# Design review: a minibinder against a Gloeothece DUF1830 domain-containing protein

Target sequence: MTQIFSPPGTDTSQQILCCYCNDTEQTIIARITNLNQRDCERVIFPKECFFFNVPPDAKLEIYRQSIIGVIEDVIPCVELQTS

Starting binder, 94 residues: GEEEEEEEELTKENIRFNIRFLFLMLRYFLNGDPTDSSDVEDIFSEYDYESYDVEDIERIFREAAERIRDEEKRRQFSRMVDNTIRLLRKYKKR

Predicted structure:
């Protein structure tokens, strides 16, 4: 089944379940930011979905390579909430 | 004017950002151990991004790519290097 990432030290806060799917053919970097601790970083392989539990104020920063350079997309995690 | 300085700094930030992306990818493809890529990090920590040498950057990352044992991951990283080098040549100034 699906593995769900939860940043360390956030297990007592209200959390939302989020999903971000890498619909590209390249490996991308995802950073979870605006936490009450250090940012969390991981890779998302092509066509894989990243499921994670974070506080509602968290943000997901996506870095992907494009023909014009590396693009950064900052997404409020509430926009990625699945449930 | 200040517009020219902002464009030049944005260009420098783009170069640094693209090289950092390659470094982060290298680290992850080498199982996330900082010691496996620390020599590349040291090179770029002192690098002069205003006078970057595209051929030198390519050589450094091509050699680092040989450390990635998984063939598919190595091929993917090499493609990322290709894309970055193409971009750096486009932005090169004389």
């Amino acid at each position: 089944m699906t593995q769900i990432f939860s940043p360390p030290g956030t297990d007592t806060s209200q959390q939302i379940l989020c999903c971000y799917c890498n619909d590209t053919e390249q490996t991308i970097i995802a950073r979870i930011t605006n936490l009450n601790q250090r940012d969390c970083e991981r890779v998302i392989f092509p066509k894989e979905c990243f499921f994670f539990n974070v506080p509602p104020d968290a943000k997901l920063e996506i870095y992907r390579q494009s023909i014009i350079g590396v693009i950064e997309d900052v997404i409020p995690c509430v926009e990625l909430q699945t449930s | 004017g200040e517009e020219e300085e902002e464009e030049e700094e944005l260009t420098k930030e783009n170069i640094r950002f693209n090289i950092r992306f390659l470094f982060l990818m290298l680290r992850y493809f080498l199982n996330g151990d900082p010691t496996d890529s620390s020599d590349v990090e040291d090179i770029f920590s002192e690098y002069d991004y205003e006078s970057y040498d595209v051929e030198d950057i390519e050589r450094i990352f091509r050699e680092a790519a040989e450390r990635i044992r998984d063939e598919e991951k190595r091929r993917q990283f090499s493609r990322m290097v290709d894309n970055t080098i193409r971009l750096l040549r486009k932005y090169k100034k004389r």

The site on this DUF1830 protein is a surface of strands and adjoining loops. Target Ile29, Val43, Phe45, Tyr63 and Val70 offer hydrophobic surface, Arg31, Arg38 and Glu41 carry charge, and Thr27 and Gln65 offer hydrogen bonds. The starting binder lays helix 1 across the strands, while helix 4 meets target Thr27, Phe45, Gln65 and Ile68.

All structures and binding effects here are computed, and none is measured by experiment. Each round alters the parent sequence, meaning the best design so far, and substitutions always refer to the binder.

## Helix 1 and the target strands

Round 1 makes Leu24Arg and Lys90Arg, and predicted affinity increases. Binder Arg24 keeps leucine's contact with target Ile29 and adds a salt bridge to target Glu41, a pairing suited to its hydrocarbon stem and charged tip. Binder position 90, in helix 4, has no lasting contact before or after. The salt bridge is the likelier explanation, though it is not isolated. Both substitutions enter the parent sequence.

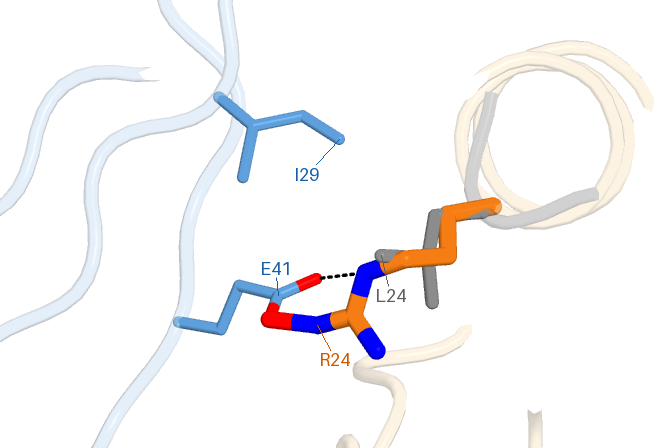
Leu24Arg, with the old side chain in gray, the new one in orange, and target Ile29 and Glu41 in blue. Dashes in these pictures mark polar contacts in a single prediction; only those that persist from model to model count as bonds in the text.

With Phe21Val and Lys73Tyr in round 2, predicted affinity decreases. In the parent sequence, Phe21 lies against target Ile29, Tyr63, Arg64, Gln65 and Val70, and Lys73 of helix 4 meets target Phe45. The variant cannot be placed reliably, so its contacts are unknown. Valine may be too small to replace the ring, but either substitution could be responsible, and neither is kept.

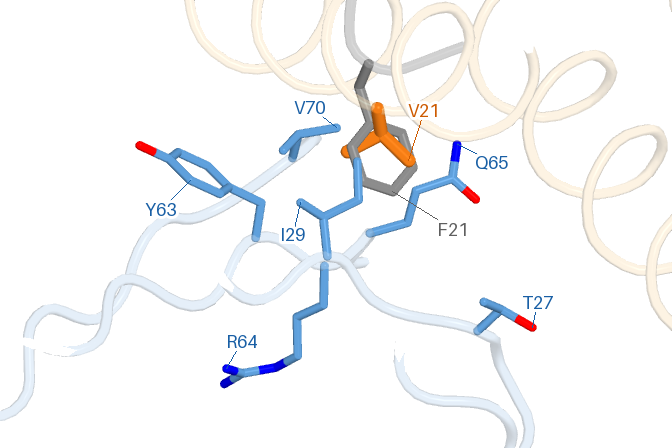
Phe21Val overlaid on the parent's pose, with target Thr27, Ile29, Tyr63, Arg64, Gln65 and Val70.

Round 3 combines Arg24Tyr with Tyr28Trp, and predicted affinity decreases sharply. The pair removes the charge that engages target Glu41 and enlarges a residue that hydrogen-bonds to that glutamate and rests on target Val43. No dependable binding arrangement emerges, so lost attraction and crowding are only possible causes. The parent sequence stands.

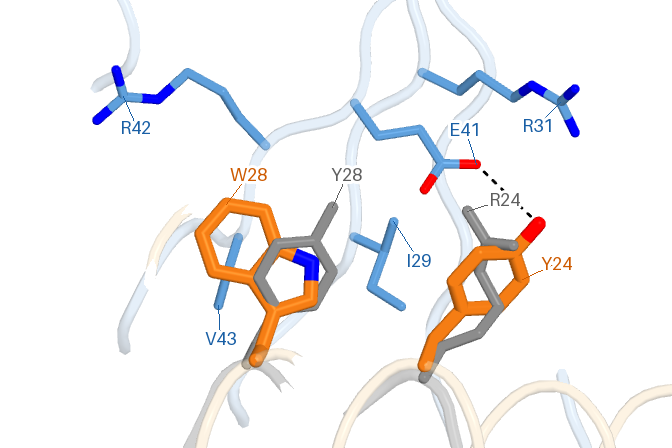
Arg24Tyr and Tyr28Trp beside target Ile29, Arg31, Glu41, Arg42 and Val43.

## Helices 4 and 1 around target Gln65 and its adjoining loop

Phe44Leu and Met80Leu, in round 4, increase predicted affinity. Binder Leu80 retains methionine's packing and backbone hydrogen bond with target Gln65, while its other contact moves from target Thr27 to Gln26. Binder Leu87 also gains contact with target Gly69. Binder position 44, in helix 2, has no stable target contact, so any effect there is presumably through the fold. Both are carried forward, with their shares unresolved.

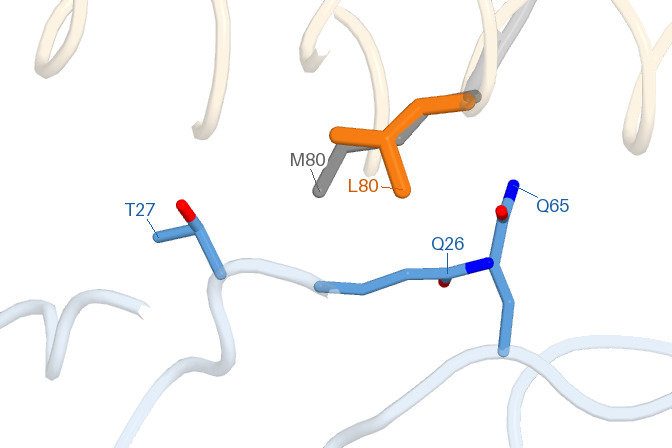
Met80Leu with target Gln26, Thr27 and Gln65.

Round 5 tries Arg24Ile and Asn83Thr, giving a large decrease in predicted affinity. Isoleucine cannot form the salt bridge to target Glu41, and threonine may be too short for the hydrogen bond that binder Asn83 makes to target Gln65. The modelled complex is too uncertain to settle the cause, and both are dropped.

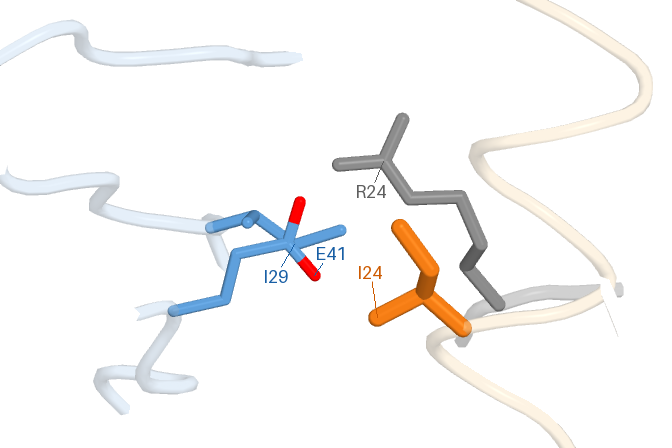
Arg24Ile next to target Ile29 and Glu41.

In round 6, Asn14Val and Leu87Val increase predicted affinity. The smaller binder Val87 still reaches target Ile68 and Gly69, while position 14 in helix 1 gives up a faint contact with target Ile68. Binder Tyr91 gains a hydrogen bond to the backbone of target Ile68 as binder Arg90 loses one to that of target Ile67. Helix 4 may be settling differently against this loop. Both valines stay.

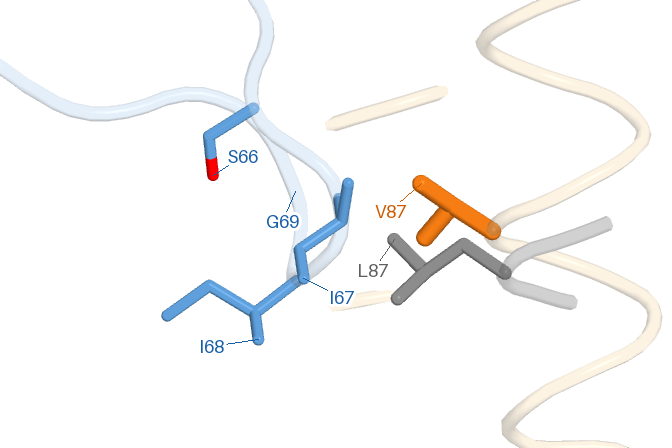
Leu87Val against target Ser66, Ile67, Ile68 and Gly69.

Round 7 introduces Asn18Arg and Arg90Val, and predicted affinity decreases steeply. Beforehand, binder Asn18 hydrogen-bonds to the backbone of target Val70, and binder Arg90 only grazes target Ile67 and Ile68. A long arginine might not fit at position 18, but the variant has no trustworthy placement against which to check this. Neither is retained.

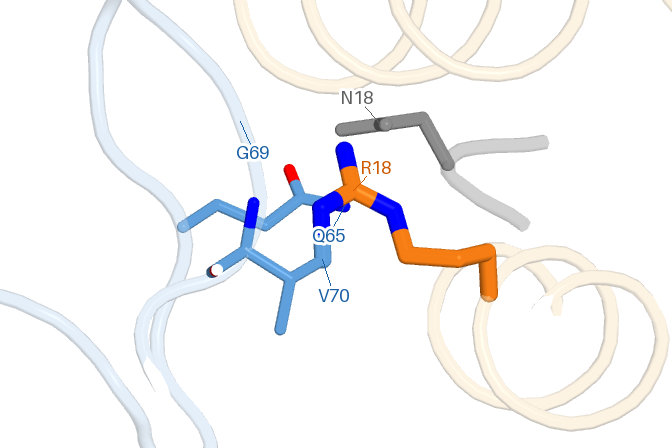
Asn18Arg near target Gln65, Gly69 and Val70.

## Helix 1 from target Val43 to Val70

Round 8 makes Met25Val alone, and predicted affinity increases. Methionine lies along target Thr27, Ile28 and Ile29, whereas valine sits against target Ile29 and Val43. Binder Arg24, Phe29 and Asp36 gain contacts with target Tyr63, Val43 and Arg38, respectively, although binder Tyr28 loses target Glu41 and binder Phe29 loses target Thr27. The compact side chain seems to let the helix seat better on the strands. Val25 joins the parent sequence.

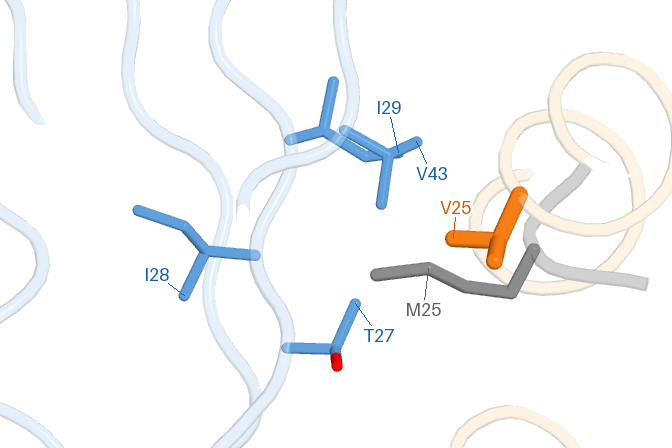
Met25Val with target Thr27, Ile28, Ile29 and Val43.

Tyr28Gln and Thr84Leu follow in round 9, where predicted affinity decreases greatly. Binder Gln28 still contacts target Arg42 and Val43 and adds hydrogen bonds to the target backbone at Glu41 and Val43. However, binder Leu84 cannot make threonine's hydrogen bond to target Gln65, and binder Asn18 and Phe21 lose hold of target Val70. Losing the ring, the hydroxyl at 84, or both may outweigh the new bonds. The pair is discarded.

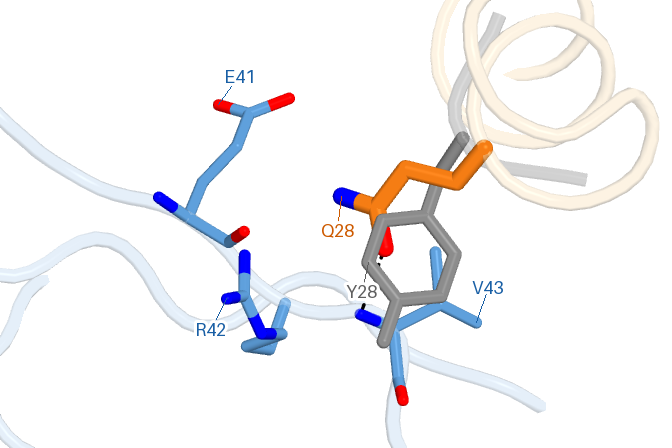
Tyr28Gln along target Glu41, Arg42 and Val43.

Asn18Ser, in round 10, leaves predicted affinity essentially unchanged. Asparagine contacts target Gly69 and Val70 and hydrogen-bonds to the latter's backbone, while the shorter serine only brushes them. Those interactions therefore appear to contribute little on balance. The parent sequence keeps Asn18.

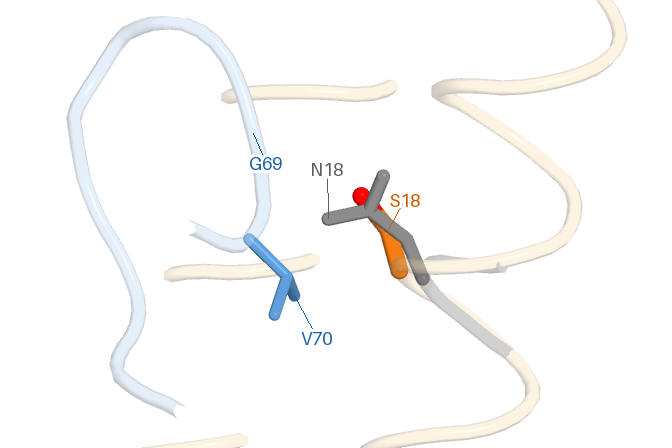
Asn18Ser beside target Gly69 and Val70.

Round 11 pairs Glu3Asn with Phe17Asp, and predicted affinity increases. Binder Phe17 rests on target Tyr63 and Val70, but aspartate scarcely reaches the valine, and binder position 3 has no persistent contact in either form. Binder Phe21 gains target Arg64 and binder Val87 gains target Ile67, while binder Asn18 loses its bond to target Val70. These contacts do not clearly explain the gain, though the ring at 17 is evidently dispensable here. Both substitutions are adopted.

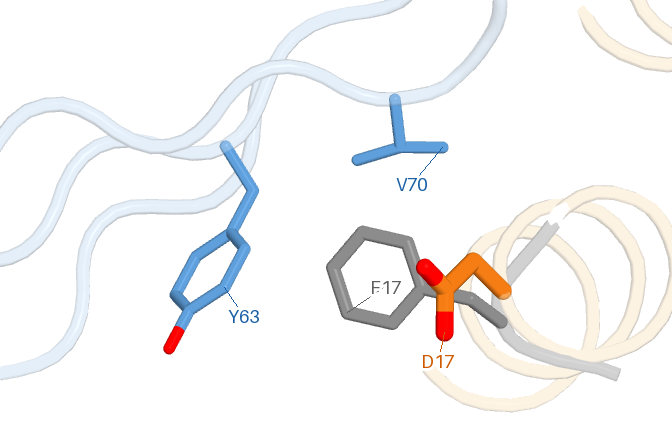
Phe17Asp with target Tyr63 and Val70.

## The margins near target Gln65 and Ser66

With Val87Thr in round 12, predicted affinity holds about level. Threonine is similar to valine in shape but carries a hydroxyl, and it exchanges packing against target Ile67 for a hydrogen bond to the backbone of target Ser66. The bond may just repay the cost of taking a polar group out of water. Val87 remains.

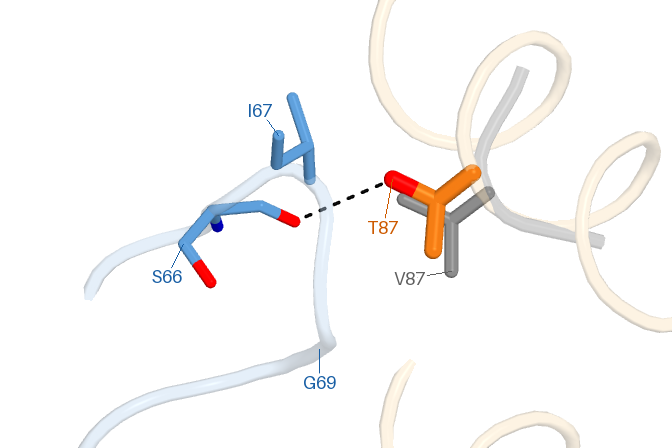
Val87Thr by target Ser66, Ile67 and Gly69.

Round 13 tests Leu22Ser, which decreases predicted affinity. Either residue at this helix 1 position makes only glancing contact with target Gln65, yet on helix 4, Arg79 and Tyr91 lose hydrogen bonds to the target backbone at Glu25 and Ile68. Leucine may support the binder's own helical packing, which a small polar residue would do less well. The parent sequence keeps Leu22.

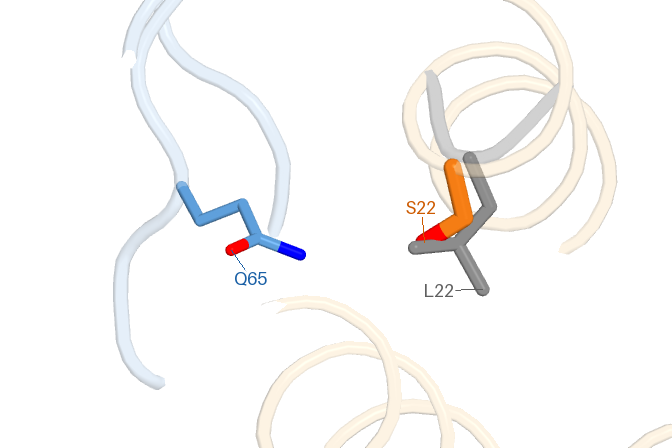
Leu22Ser near target Gln65.

## The binder loop and helix 1 around target Glu41

Leu22Ile and Ser37Asp come together in round 14, and predicted affinity decreases. In the binder loop, Ser37 hydrogen-bonds to target Glu41. Aspartate instead forms a salt bridge with target Arg31 but brings negative charge close to that glutamate. Binder Ile22 loses leucine's slight contact with target Gln65. Repulsion or a poorer fit of the β-branched isoleucine could explain the result, and neither substitution is kept.

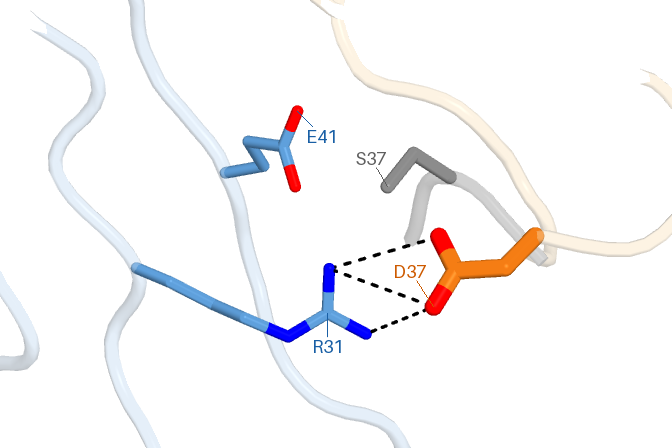
Ser37Asp with target Arg31 and Glu41.

Round 15 makes only Tyr28Arg, and the decrease in predicted affinity is large. Tyrosine lies against target Arg42 and Val43 and hydrogen-bonds to the former. Arginine keeps the valine contact and bonds to the backbone of target Glu41, but loses target Arg42. Farther away, binder Arg24 loses target Tyr63 and binder Leu80 loses target Gln65. Together with round 9, this suggests that backbone hydrogen bonds do not replace the fit of the tyrosine ring. Tyr28 stays.

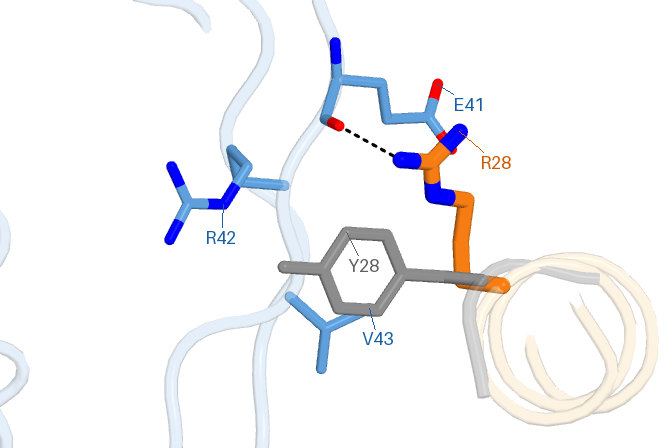
Tyr28Arg against target Glu41, Arg42 and Val43.

In round 16, Asn18Ser and Ser37Val produce no appreciable change in predicted affinity. Binder position 18 skims target Gly69 and Val70 with either side chain, and binder Val37 gives up serine's hydrogen bond to target Glu41. That bond appears optional, so its loss alone probably does not explain round 14. The parent sequence is retained.

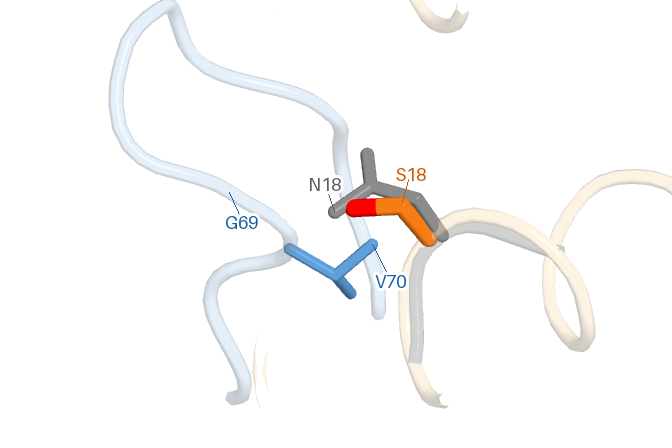
Asn18Ser with target Gly69 and Val70.

Round 17 brings Arg24His and Asp36Pro, and predicted affinity decreases strongly. Binder His24 still touches target Ile29, but loses target Tyr63 and meets target Glu41 with a hydrogen bond in place of a salt bridge. Proline removes the salt bridges from binder Asp36 to target Arg31 and Arg38. Weaker charge pairing is a plausible cause, though the two effects cannot be separated. Both are set aside.

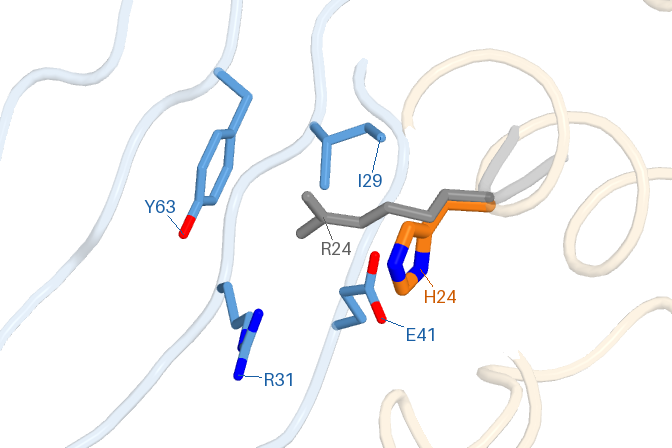
Arg24His among target Ile29, Arg31, Glu41 and Tyr63.

Arg24Tyr and Phe29Leu, in round 18, decrease predicted affinity. Binder Tyr24 contacts target Ile29, Glu41 and Val43 and bonds to the glutamate's backbone, but offers no salt bridge. Binder Leu29 keeps target Phe45 while losing target Val43, and binder Gln76 loses its hydrogen bond to target Thr27. Lost charge and reduced hydrophobic coverage may both contribute. Neither is carried forward.

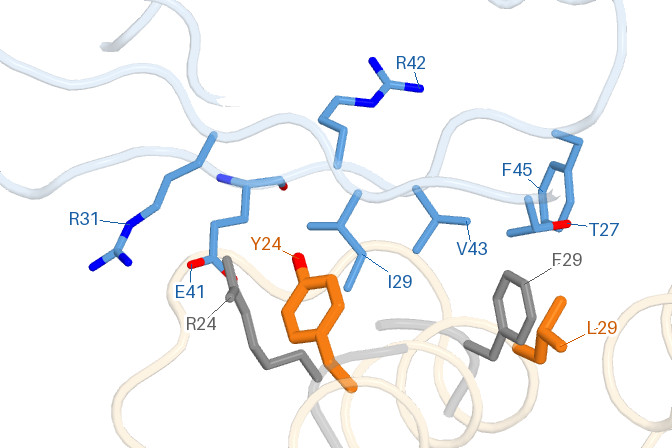
Arg24Tyr and Phe29Leu with target Thr27, Ile29, Arg31, Glu41, Arg42, Val43 and Phe45.

## The whole interface

The best design is the parent sequence established in round 11, with far higher predicted affinity than the start and a confidently modelled interface. It carries Glu3Asn, Asn14Val, Phe17Asp, Leu24Arg, Met25Val, Phe44Leu, Met80Leu, Leu87Val and Lys90Arg.

Final binder: GENEEEEEELTKEVIRDNIRFLFRVLRYFLNGDPTDSSDVEDILSEYDYESYDVEDIERIFREAAERIRDEEKRRQFSRLVDNTIRVLRRYKKR

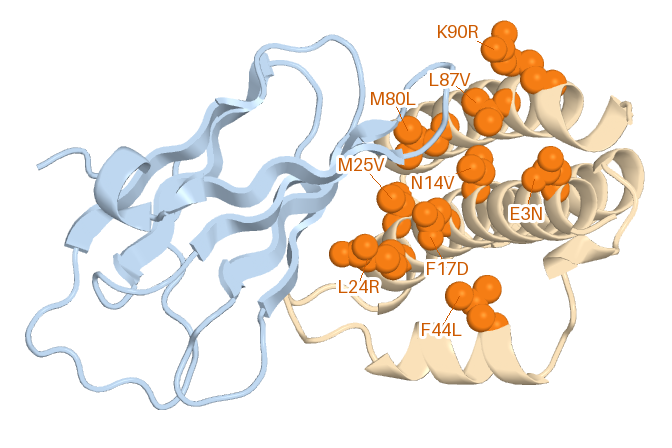
The final complex, with the target in pale blue, the binder in pale orange, and side chains that differ from the start as orange spheres.

On binder helix 1, the predictions favor a compact valine at 25 against target Ile29 and Val43, and tyrosine at 28 against target Arg42 and Val43. Single substitutions support both choices, as well as leucine at 22, whose role is probably structural. Paired substitutions suggest keeping phenylalanine at 21 and 29 for hydrophobic coverage, and arginine at 24 to span target Ile29 and Glu41.

Elsewhere, also on paired evidence, the predictions favor aspartate at binder position 36 facing target Arg31 and Arg38, leucine at 80, and the hydrogen-bonding Asn83 and Thr84 around target Gln65. There is more latitude at binder positions 17, 18, 37 and 87, which accept aspartate, serine, valine and threonine, respectively.

The predictions argue most directly against arginine at 28 and serine at 22. With less certainty, they also disfavor shrinking Phe21, removing the charge at 24 or 36, and placing tryptophan or glutamine at 28, arginine at 18 or an acid next to target Glu41.